Scientist: A phenylalanine in a loop stands out on this target, a NUDIX domain-containing protein from Sphingomonadales.

The target sequence is: MASFRDRWTVLGERVLLARPPYVTVTQQQVRTSAGATIDDFYRVDLASFAVCVPQLADGGIMTLWQYKHGPQAYGLSFPAGYLEPGEEPLAACQRELLEETGLAGGDWSHLGSFVDNGNQRGSLGHFYLATGCHFAGEPDHGDLEEMELRVMRPNEIDAALAAGQIQILHHAAAWSLARGALLG

The starting minibinder, of 66 residues, is: MSPSESQLRYLQSLIDEYAERGKLDPEKVKIYKFWIKYYFKYFLRDSDPDDFDIERFFDRFLRLLP

The two are predicted to dock like this:
């Protein structure tokens, strides 16, 4: 039989580091549902982001091969970027798709939104599938040498995931969510 | 000029020809030439050259335009 408890209570907090829009670290004093007090529970706020899996009309998926400094490695990823202040997640995702790949249009489905760190919060990520995208412009990031656009079949991306070439959790989640929708 | 460079030139000349015949928006020719070069470069990286059909490739590319 499930027993539900109230959320923990934040009794006090102080900012340890604030470097918007990149990172804010807060030390919290919290009271748990069991009544224990924790004086040094940490919250890390990172920028919200949107990511999409963009499919062309012929079934090919536009992907990126690029360096990410978190893993300090090149890997396979999908178009993504941070939300600007006041920007709706879908609009942000469409803007980033156009900027990074030159793709536009399509039929968009929201696959879900997720907090990426259960204890410290981290980021809120918004996930989309876009089918029937078309070439609308040139990529506008100036750093094509640092990333390579690829059109891949879904089974090639499956193989890349199995081979460890998708090293970023939210890109692996994006493909897993999109792959389920493409099968269904 | 390598064979793949020859094929790319032919594909880009088809873009010009289609625009001249009103089959493509002439104001977007530069964008379409960018994308056909990019798509050709990455598509051929994984293709068997003995099976390449340039006319079929061009038709597939046209389906990716608005």
């Amino acid at each position: 039989m499930a027993s539900f408890r109230d959320r923990w209570t934040v009794l006090g907090e102080r900012v340890l580091l604030a470097r918007p829009p990149y990172v804010t670290v807060t030390q919290q004093q919290v009271r748990t549902s069991a009544g224990a007090t924790i004086d040094d529970f940490y919250r890390v706020d990172l920028a919200s982001f949107a990511v999409c899996v963009p499919q062309l009309a012929d079934g090919g998926i536009m992907t990126l091969w690029q360096y990410k400094h978190g893993p300090q490695a090149y890997g396979l990823s999908f178009p993504a970027g941070y939300l600007e202040p006041g920007e709706e997640p879908l609009a942000a995702c469409q803007r980033e798709l156009l900027e990074e790949t030159g793709l536009a249009g399509g039929d968009w489905s929201h696959l879900g939104s997720f907090v990426d760190n259960g204890n410290q919060r981290g980021s809120l990520g918004h996930f989309y599938l876009a089918t029937g995208c078309h070439f609308a412009g040139e990529p506008d990031h100036g750093d094509l040498e640092e990333m390579e656009l690829r059109v891949m079949r879904p089974n090639e991306i499956d193989a890349a995931l199995a081979a460890g070439q998708i090293q970023i959790l939210h890109h692996a989640a994006a493909w897993s969510l999109a792959r389920g929708a493409l099968l269904g | 000029m390598s064979p793949s460079e020859s094929q790319l030139r032919y594909l880009q000349s088809l873009i010009d020809e289609y625009a001249e015949r009103g089959k493509l928006d002439p104001e977007k020719v530069k964008i379409y030439k960018f994308w056909i070069k990019y798509y050709f470069k990455y598509f051929l990286r994984d293709s068997d050259p003995d099976d390449f059909d340039i006319e079929r490739f061009f038709d597939r590319f046209l389906r990716l335009l608005p």

Colleague: Every structure and outcome here is computed, with no experiment behind it. The starting design has no reliable predicted placement on the target. It is our first incumbent, the best design so far, on which each trial builds.

Scientist: Would the F34L, Y39F, R60I, L64I variant bind better or worse than the incumbent?

Colleague: Worse, by prediction. The substitutions fall in binder helices 2 and 3, but neither design docks convincingly, so contacts cannot explain the drop.

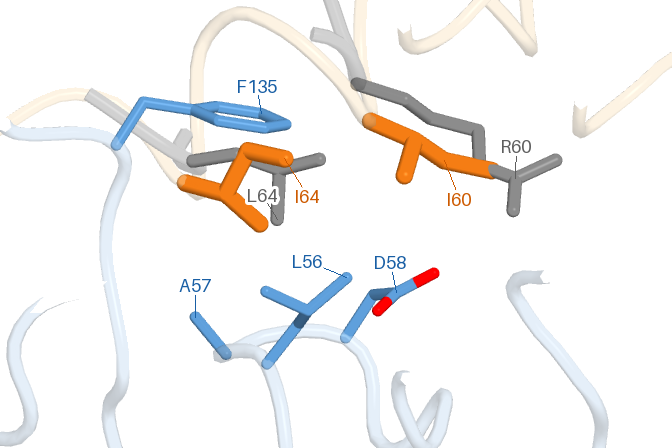
L64I and R60I near target Leu56, Asp58 and Phe135, with old side chains gray, new ones orange and target residues blue. The close-ups each come from a single predicted structure, whose polar contacts are dashed; the text follows the consensus of the predictions, so the two can differ.

Scientist: Can you tell me whether I31H, Y42N, R60Y and P66Q damage the interface?

Colleague: Yes, predicted binding suffers. These alter the same helices and the binder's tail, again with no dependable pose to interpret. The starting design stays.

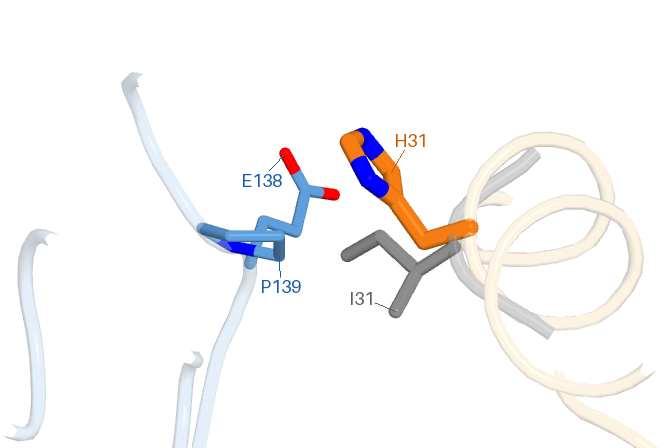
I31H near target Glu138 and Pro139.

Scientist: True or false: with K30E, I31A, F34R and P66R, the binder no longer binds as well.

Colleague: False; it is predicted to bind about as well. Despite new charges on helix 2 and the tail, its placement remains uncertain, and nothing is kept.

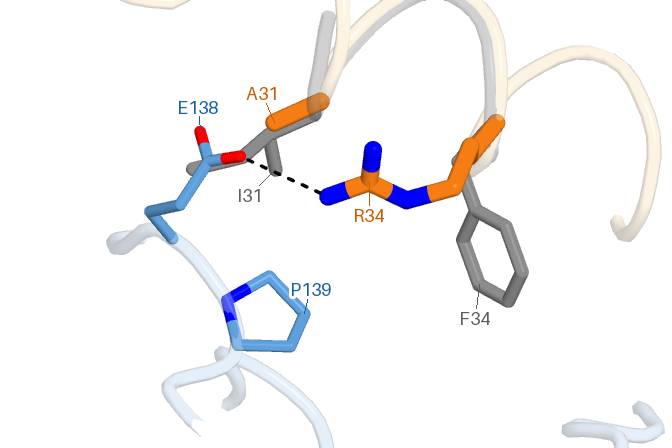
F34R and I31A near target Glu138 and Pro139.

Scientist: Is the I31A, F34R, Y42M, P66D variant expected to bind the target better or worse than the incumbent?

Colleague: Better, in the prediction, and this becomes the incumbent. A defined pose appears. On binder helix 2, Met42 lies against target Val151, Met152 and Arg153, Ala31 meets target Glu138, and Arg34 hydrogen-bonds to target His141. Binder Asp66 grazes target His134. The previous trial also has I31A and F34R, so the difference presumably lies with Met42, Asp66 or retaining Lys30 in the binder. Flexible methionine may fit against the target strand better than tyrosine.

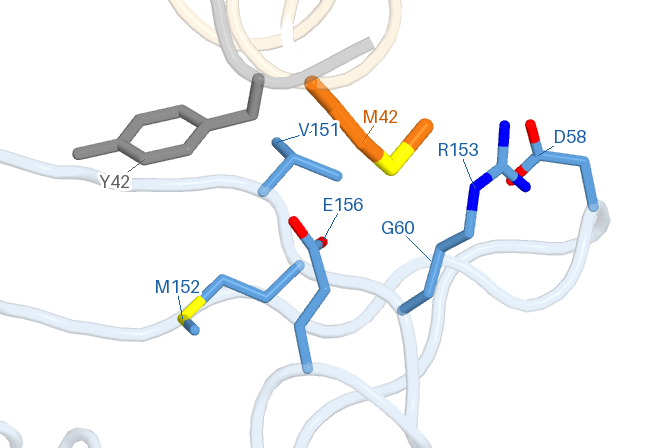
Y42M near target Gly60, Val151, Met152 and Arg153.

Scientist: Do W35Y, Y39R, M42N and R60N damage the interface?

Colleague: Yes, predicted binding suffers badly, and the pose becomes unreliable. In the incumbent, which stays, Trp35 covers target Phe135 through Gly137, while Tyr39 hydrogen-bonds to target Asp58 and binder Arg60 forms a salt bridge with it. A smaller ring, a polar replacement for binder Met42 and altered partners for that aspartate could all contribute.

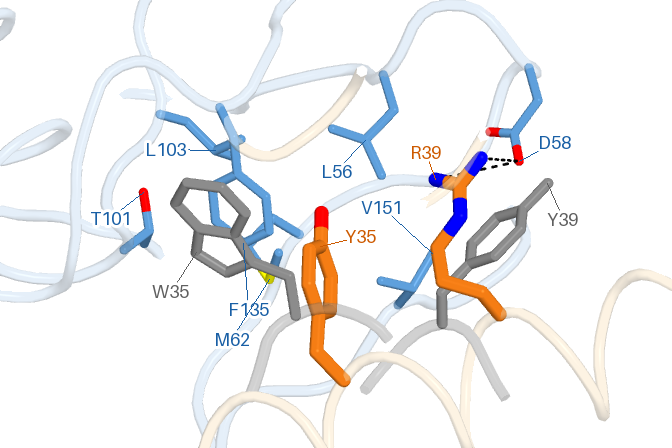
W35Y and Y39R near target Asp58, Thr101 and Phe135.

Scientist: True or false: R34I, Y39F and L65H weaken binding.

Colleague: True, it is predicted to bind far less well, with no trustworthy placement. The binder gives up the Arg34 and Tyr39 groups that hydrogen-bond to target His141 and Asp58, and the Leu65 that touches target Phe135. Any of these losses might matter, and the set is dropped.

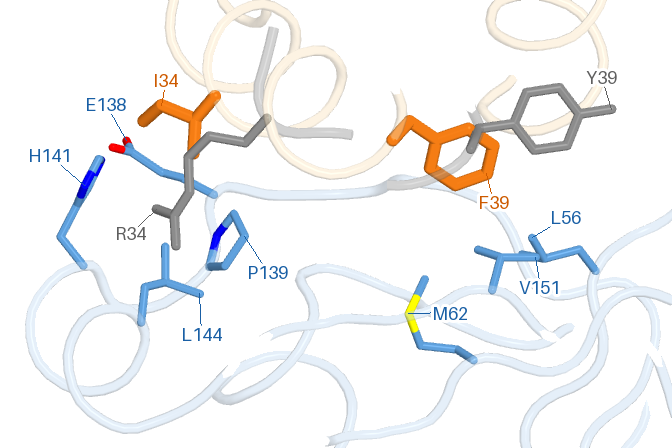
Y39F and R34I near target Leu56, His141 and Val151.

Scientist: Would the K30H, A31Y, R45S, D46W variant bind better or worse than the incumbent?

Colleague: Far worse, as modelled, so the incumbent stands. Its Arg45 pairs with target Glu156 and hydrogen-bonds to the backbone of target Val151, while its Asp46 pairs with target Arg153. Serine and tryptophan cannot form those salt bridges, which may be why the variant has no settled pose.

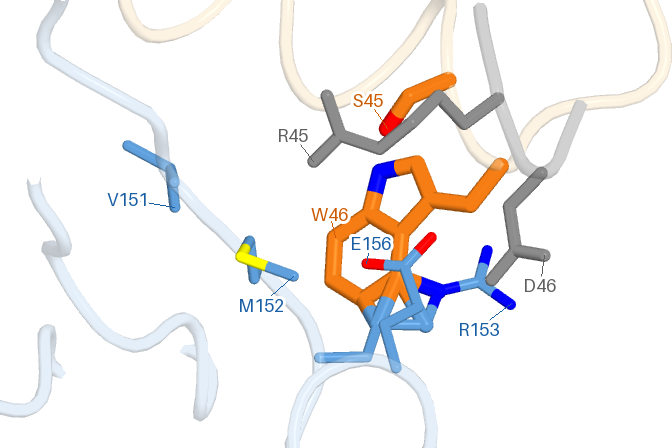
D46W and R45S near target Val151, Arg153 and Glu156.

Scientist: Would K28R, Y38P and D46E harm the interface?

Colleague: No, they are predicted to benefit binding, and all carry forward. Binder Tyr38 touches only target Leu149, whereas Pro38 also reaches Arg150 and Val151. Proline often strains a helix, but its compact ring may let this one approach the strand. Binder Arg28 keeps the hydrogen bond to the backbone of target Ala136, and Glu46 keeps the bridge to target Arg153. Elsewhere, binder Trp35 gains a hydrogen bond to the backbone of target Thr101, though helix 3 loses some packing.

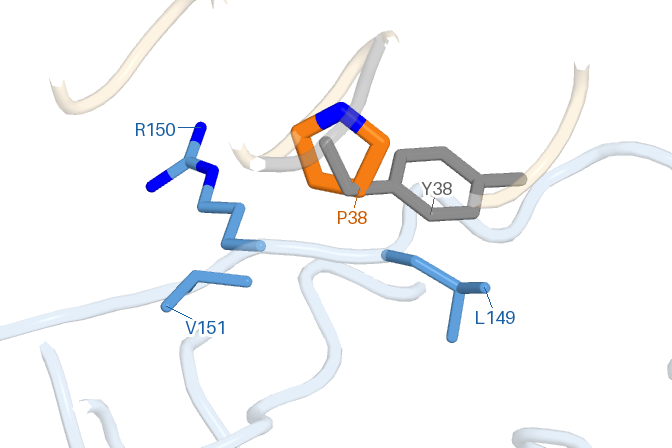
Y38P near target Leu149, Arg150 and Val151.

Scientist: True or false: with I36V, K41E, F43K and D48P, it binds less well.

Colleague: False; predicted binding improves, making this the incumbent. Binder Phe43 has no lasting contact, but Lys43 forms a salt bridge with target Asp58, and helix 3 regains its packing against target Leu56 and Phe135. Those gains may outweigh two apparent costs: Lys43 sits near target Arg153, and K41E turns a salt bridge with target Glu148 into a meeting of like charges. Binder positions 36 and 48 stay off the interface.

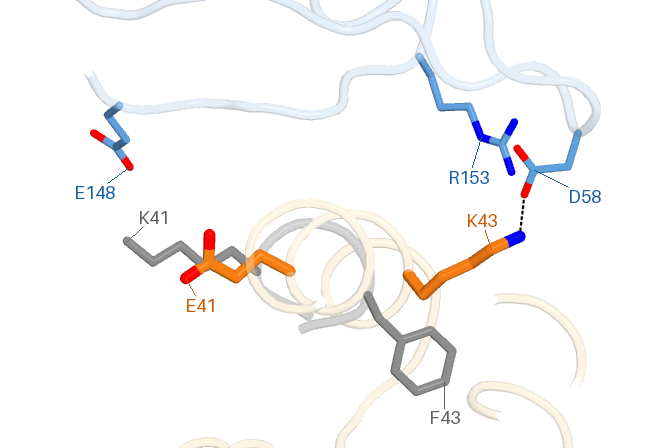
F43K and K41E near target Asp58, Glu148 and Arg153.

Scientist: Would the I15V, R28K, S47T, R63A variant bind better or worse?

Colleague: Better, by computation, and all are kept. Binder Lys28 bonds to the backbone of target Ala136 just as arginine does, and the other positions make no consistent target contact. The contacts do not explain this gain.

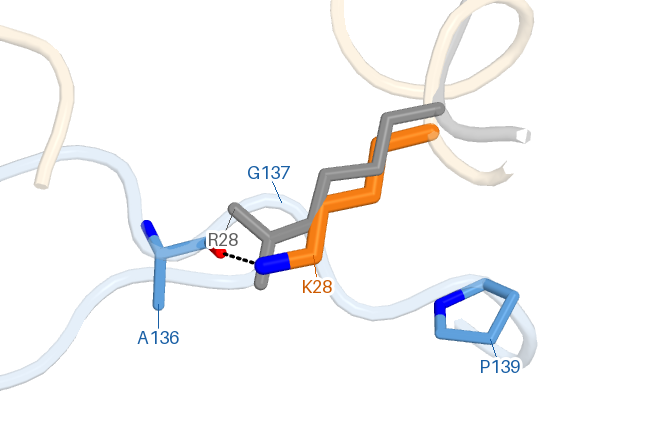
R28K near target Ala136, Gly137 and Pro139.

Scientist: Can you say whether M42F, E46D, L64I and D66H damage the interface?

Colleague: Yes, predicted binding falls sharply, so none is kept. Binder Phe42 and Asp46 retain their predecessors' partners. However, binder Ile64 loses target Leu56 and Ala57, and His66 loses hydrogen bonds to target His134 and the Phe135 backbone. A loosened C-terminal end is a plausible cause, although binder Pro38 also slips off target Val151.

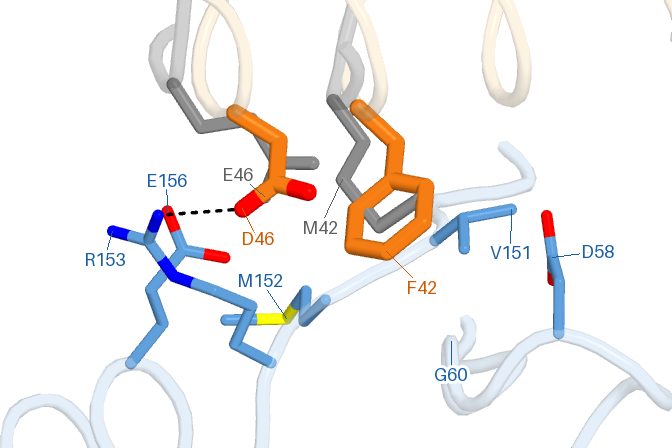
M42F and E46D near target Gly60, Val151 and Arg153.

Scientist: True or false: E27Y, Y39V, E46M and L64I leave it binding less well.

Colleague: True, far less well in the prediction, with no clear pose. The incumbent stays. Valine cannot make binder Tyr39's hydrogen bond to target Asp58, nor methionine binder Glu46's bridge to target Arg153. L64I recurs, though again in company, and binder Glu27 has no regular contact to lose.

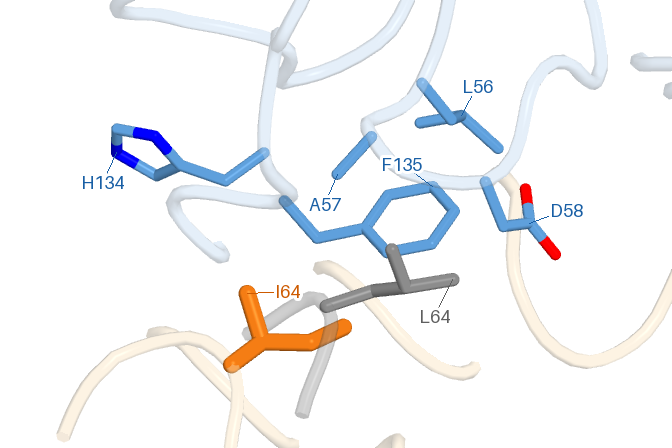
L64I, overlaid on the incumbent's pose, near target Leu56, Ala57 and Phe135.

Scientist: Better or worse with K37I, R45K, E46R and L65E?

Colleague: Predicted binding is much worse, docking is uncertain, and the set is discarded. E46R puts a positive charge where the binder pairs with target Arg153, and L65E puts a carboxylate where leucine meets target Phe135. Both look unfavorable. R45K conserves the charge facing target Glu156, but perhaps not the hydrogen-bond geometry.

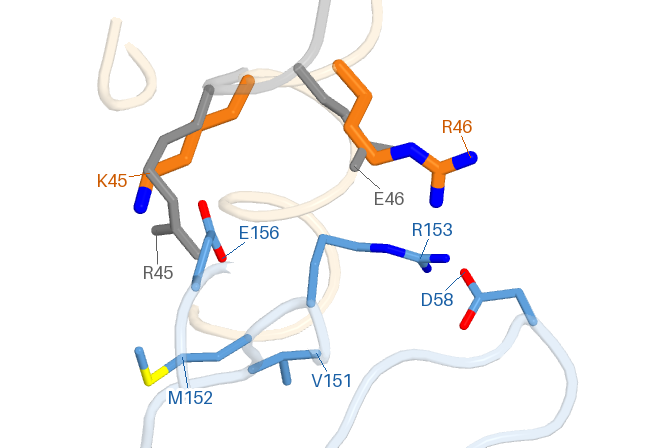
E46R and R45K near target Val151, Arg153 and Glu156.

Scientist: Do M42Y, D59R, L65V and D66P hurt the interface?

Colleague: Yes, modelled binding suffers greatly, leaving the incumbent in place. Binder Tyr42 keeps methionine's contacts and even adds a hydrogen bond to the backbone of target Gly60, and binder Val65 still meets target Phe135. But binder Pro66, lacking an amide hydrogen and a side-chain carboxylate, loses the bonds to target Phe135 and His134. Binder Glu46 also loses its bridge to target Arg153, perhaps because the bulkier tyrosine shifts the helix.

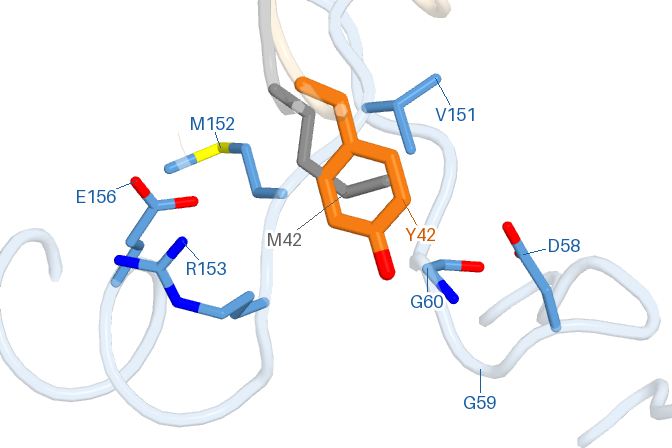
M42Y near target Gly60, Val151, Met152 and Arg153.

Scientist: True or false: with K28I, R34M, W35H and F61W, it falls short of the incumbent.

Colleague: True, predicted binding is far weaker, and nothing carries forward. Binder Ile28 cannot hydrogen-bond to target Ala136, and Met34 trades target Leu149 for Pro139. Binder His35 still touches target Phe135 but leaves Gly102 and Gly137, while binder Trp61 and Leu64 no longer pack against that ring. The hydrophobic cluster there seems sensitive to size and shape.

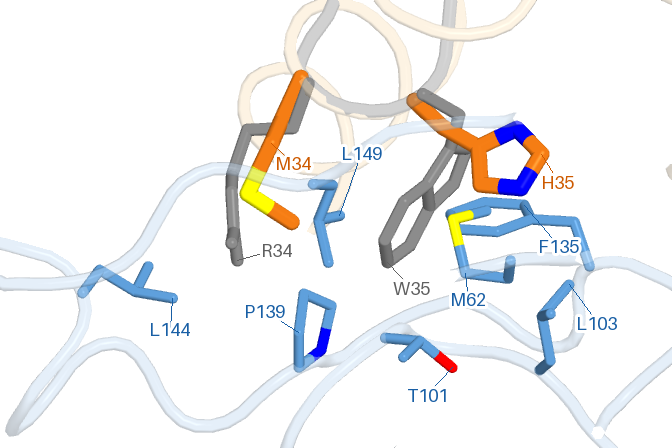
W35H and R34M near target Leu103, Phe135, Pro139 and Leu144.

Scientist: Would the A31M, P38E, F61H, L64K variant bind better or worse?

Colleague: Far worse, by prediction, with no credible placement, so the incumbent holds. Its Pro38 rests on the target strand around Leu149, and its Phe61 and Leu64 on target Phe135. Charged or polar replacements probably pay too much for shedding water at those surfaces.

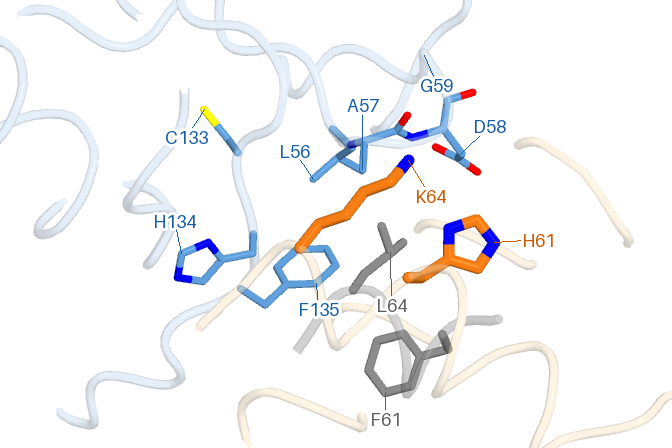
L64K and F61H, overlaid on the incumbent's pose, near target Leu56, Ala57 and Phe135.

Scientist: Would R34V, M42V, R45Y and L64W damage the interface?

Colleague: Yes, computed binding suffers heavily, and the pose is in doubt. Short valines may not reach target Leu144 and Leu149 as binder Arg34 does, or span target Gly60 and Val151 as binder Met42 does. R45Y removes the charge paired with target Glu156, and L64W may crowd target Leu56 and Phe135. These are dropped.

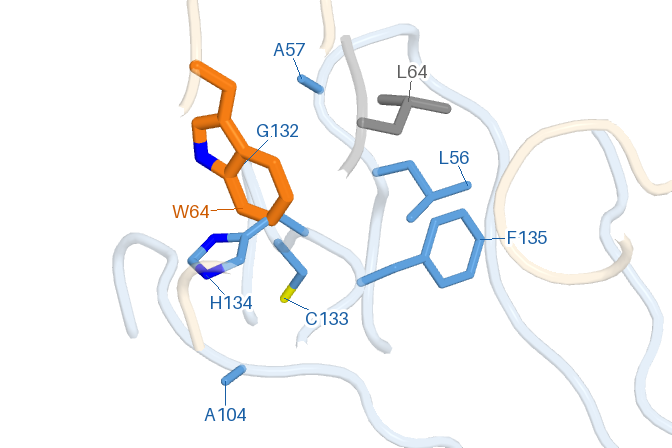
L64W, overlaid on the incumbent's pose, near target Leu56, His134 and Phe135.

Scientist: Which design is best overall?

Colleague: The one from the tenth trial, predicted to bind far better than the start, with a confidently modelled interface. It carries I15V, I31A, F34R, I36V, Y38P, K41E, Y42M, F43K, D46E, S47T, D48P, R63A and P66D, with position 28 back to lysine.

Its sequence is: MSPSESQLRYLQSLVDEYAERGKLDPEKVKAYKRWVKPYFEMKLRETPPDDFDIERFFDRFLALLD

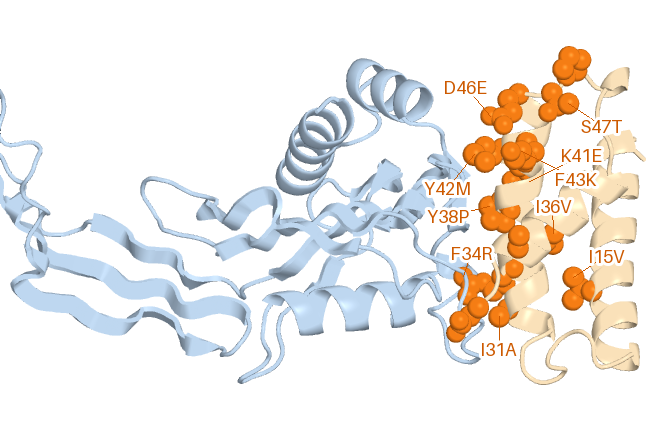
The whole final complex, with the target pale blue, the binder pale orange and side chains that differ from the start as orange spheres.

Scientist: What does this target want from a binder?

Colleague: The substitutions come in groups, so individual preferences are inferences. The predictions favor surrounding target Phe135 with aromatic and aliphatic side chains, here binder Trp35, Phe61, Leu64 and Leu65. That target loop also takes hydrogen bonds from binder Lys28, Asp66 and the Leu64 backbone. Along the target stretch from Leu149 to Arg153, the predictions favor the binder's long Arg34, compact Pro38 and flexible, nonpolar Met42. Around these go polar partners: binder Tyr39 and Lys43 for target Asp58, binder Arg45 for target Glu156, and an acid at binder position 46 for target Arg153.

The predictions disfavor sets that remove or reverse those pairings, put charges at binder positions 38, 64 or 65, swap Met42 for a ring or a short side chain, or reshape the binder's cluster and tail around target Phe135.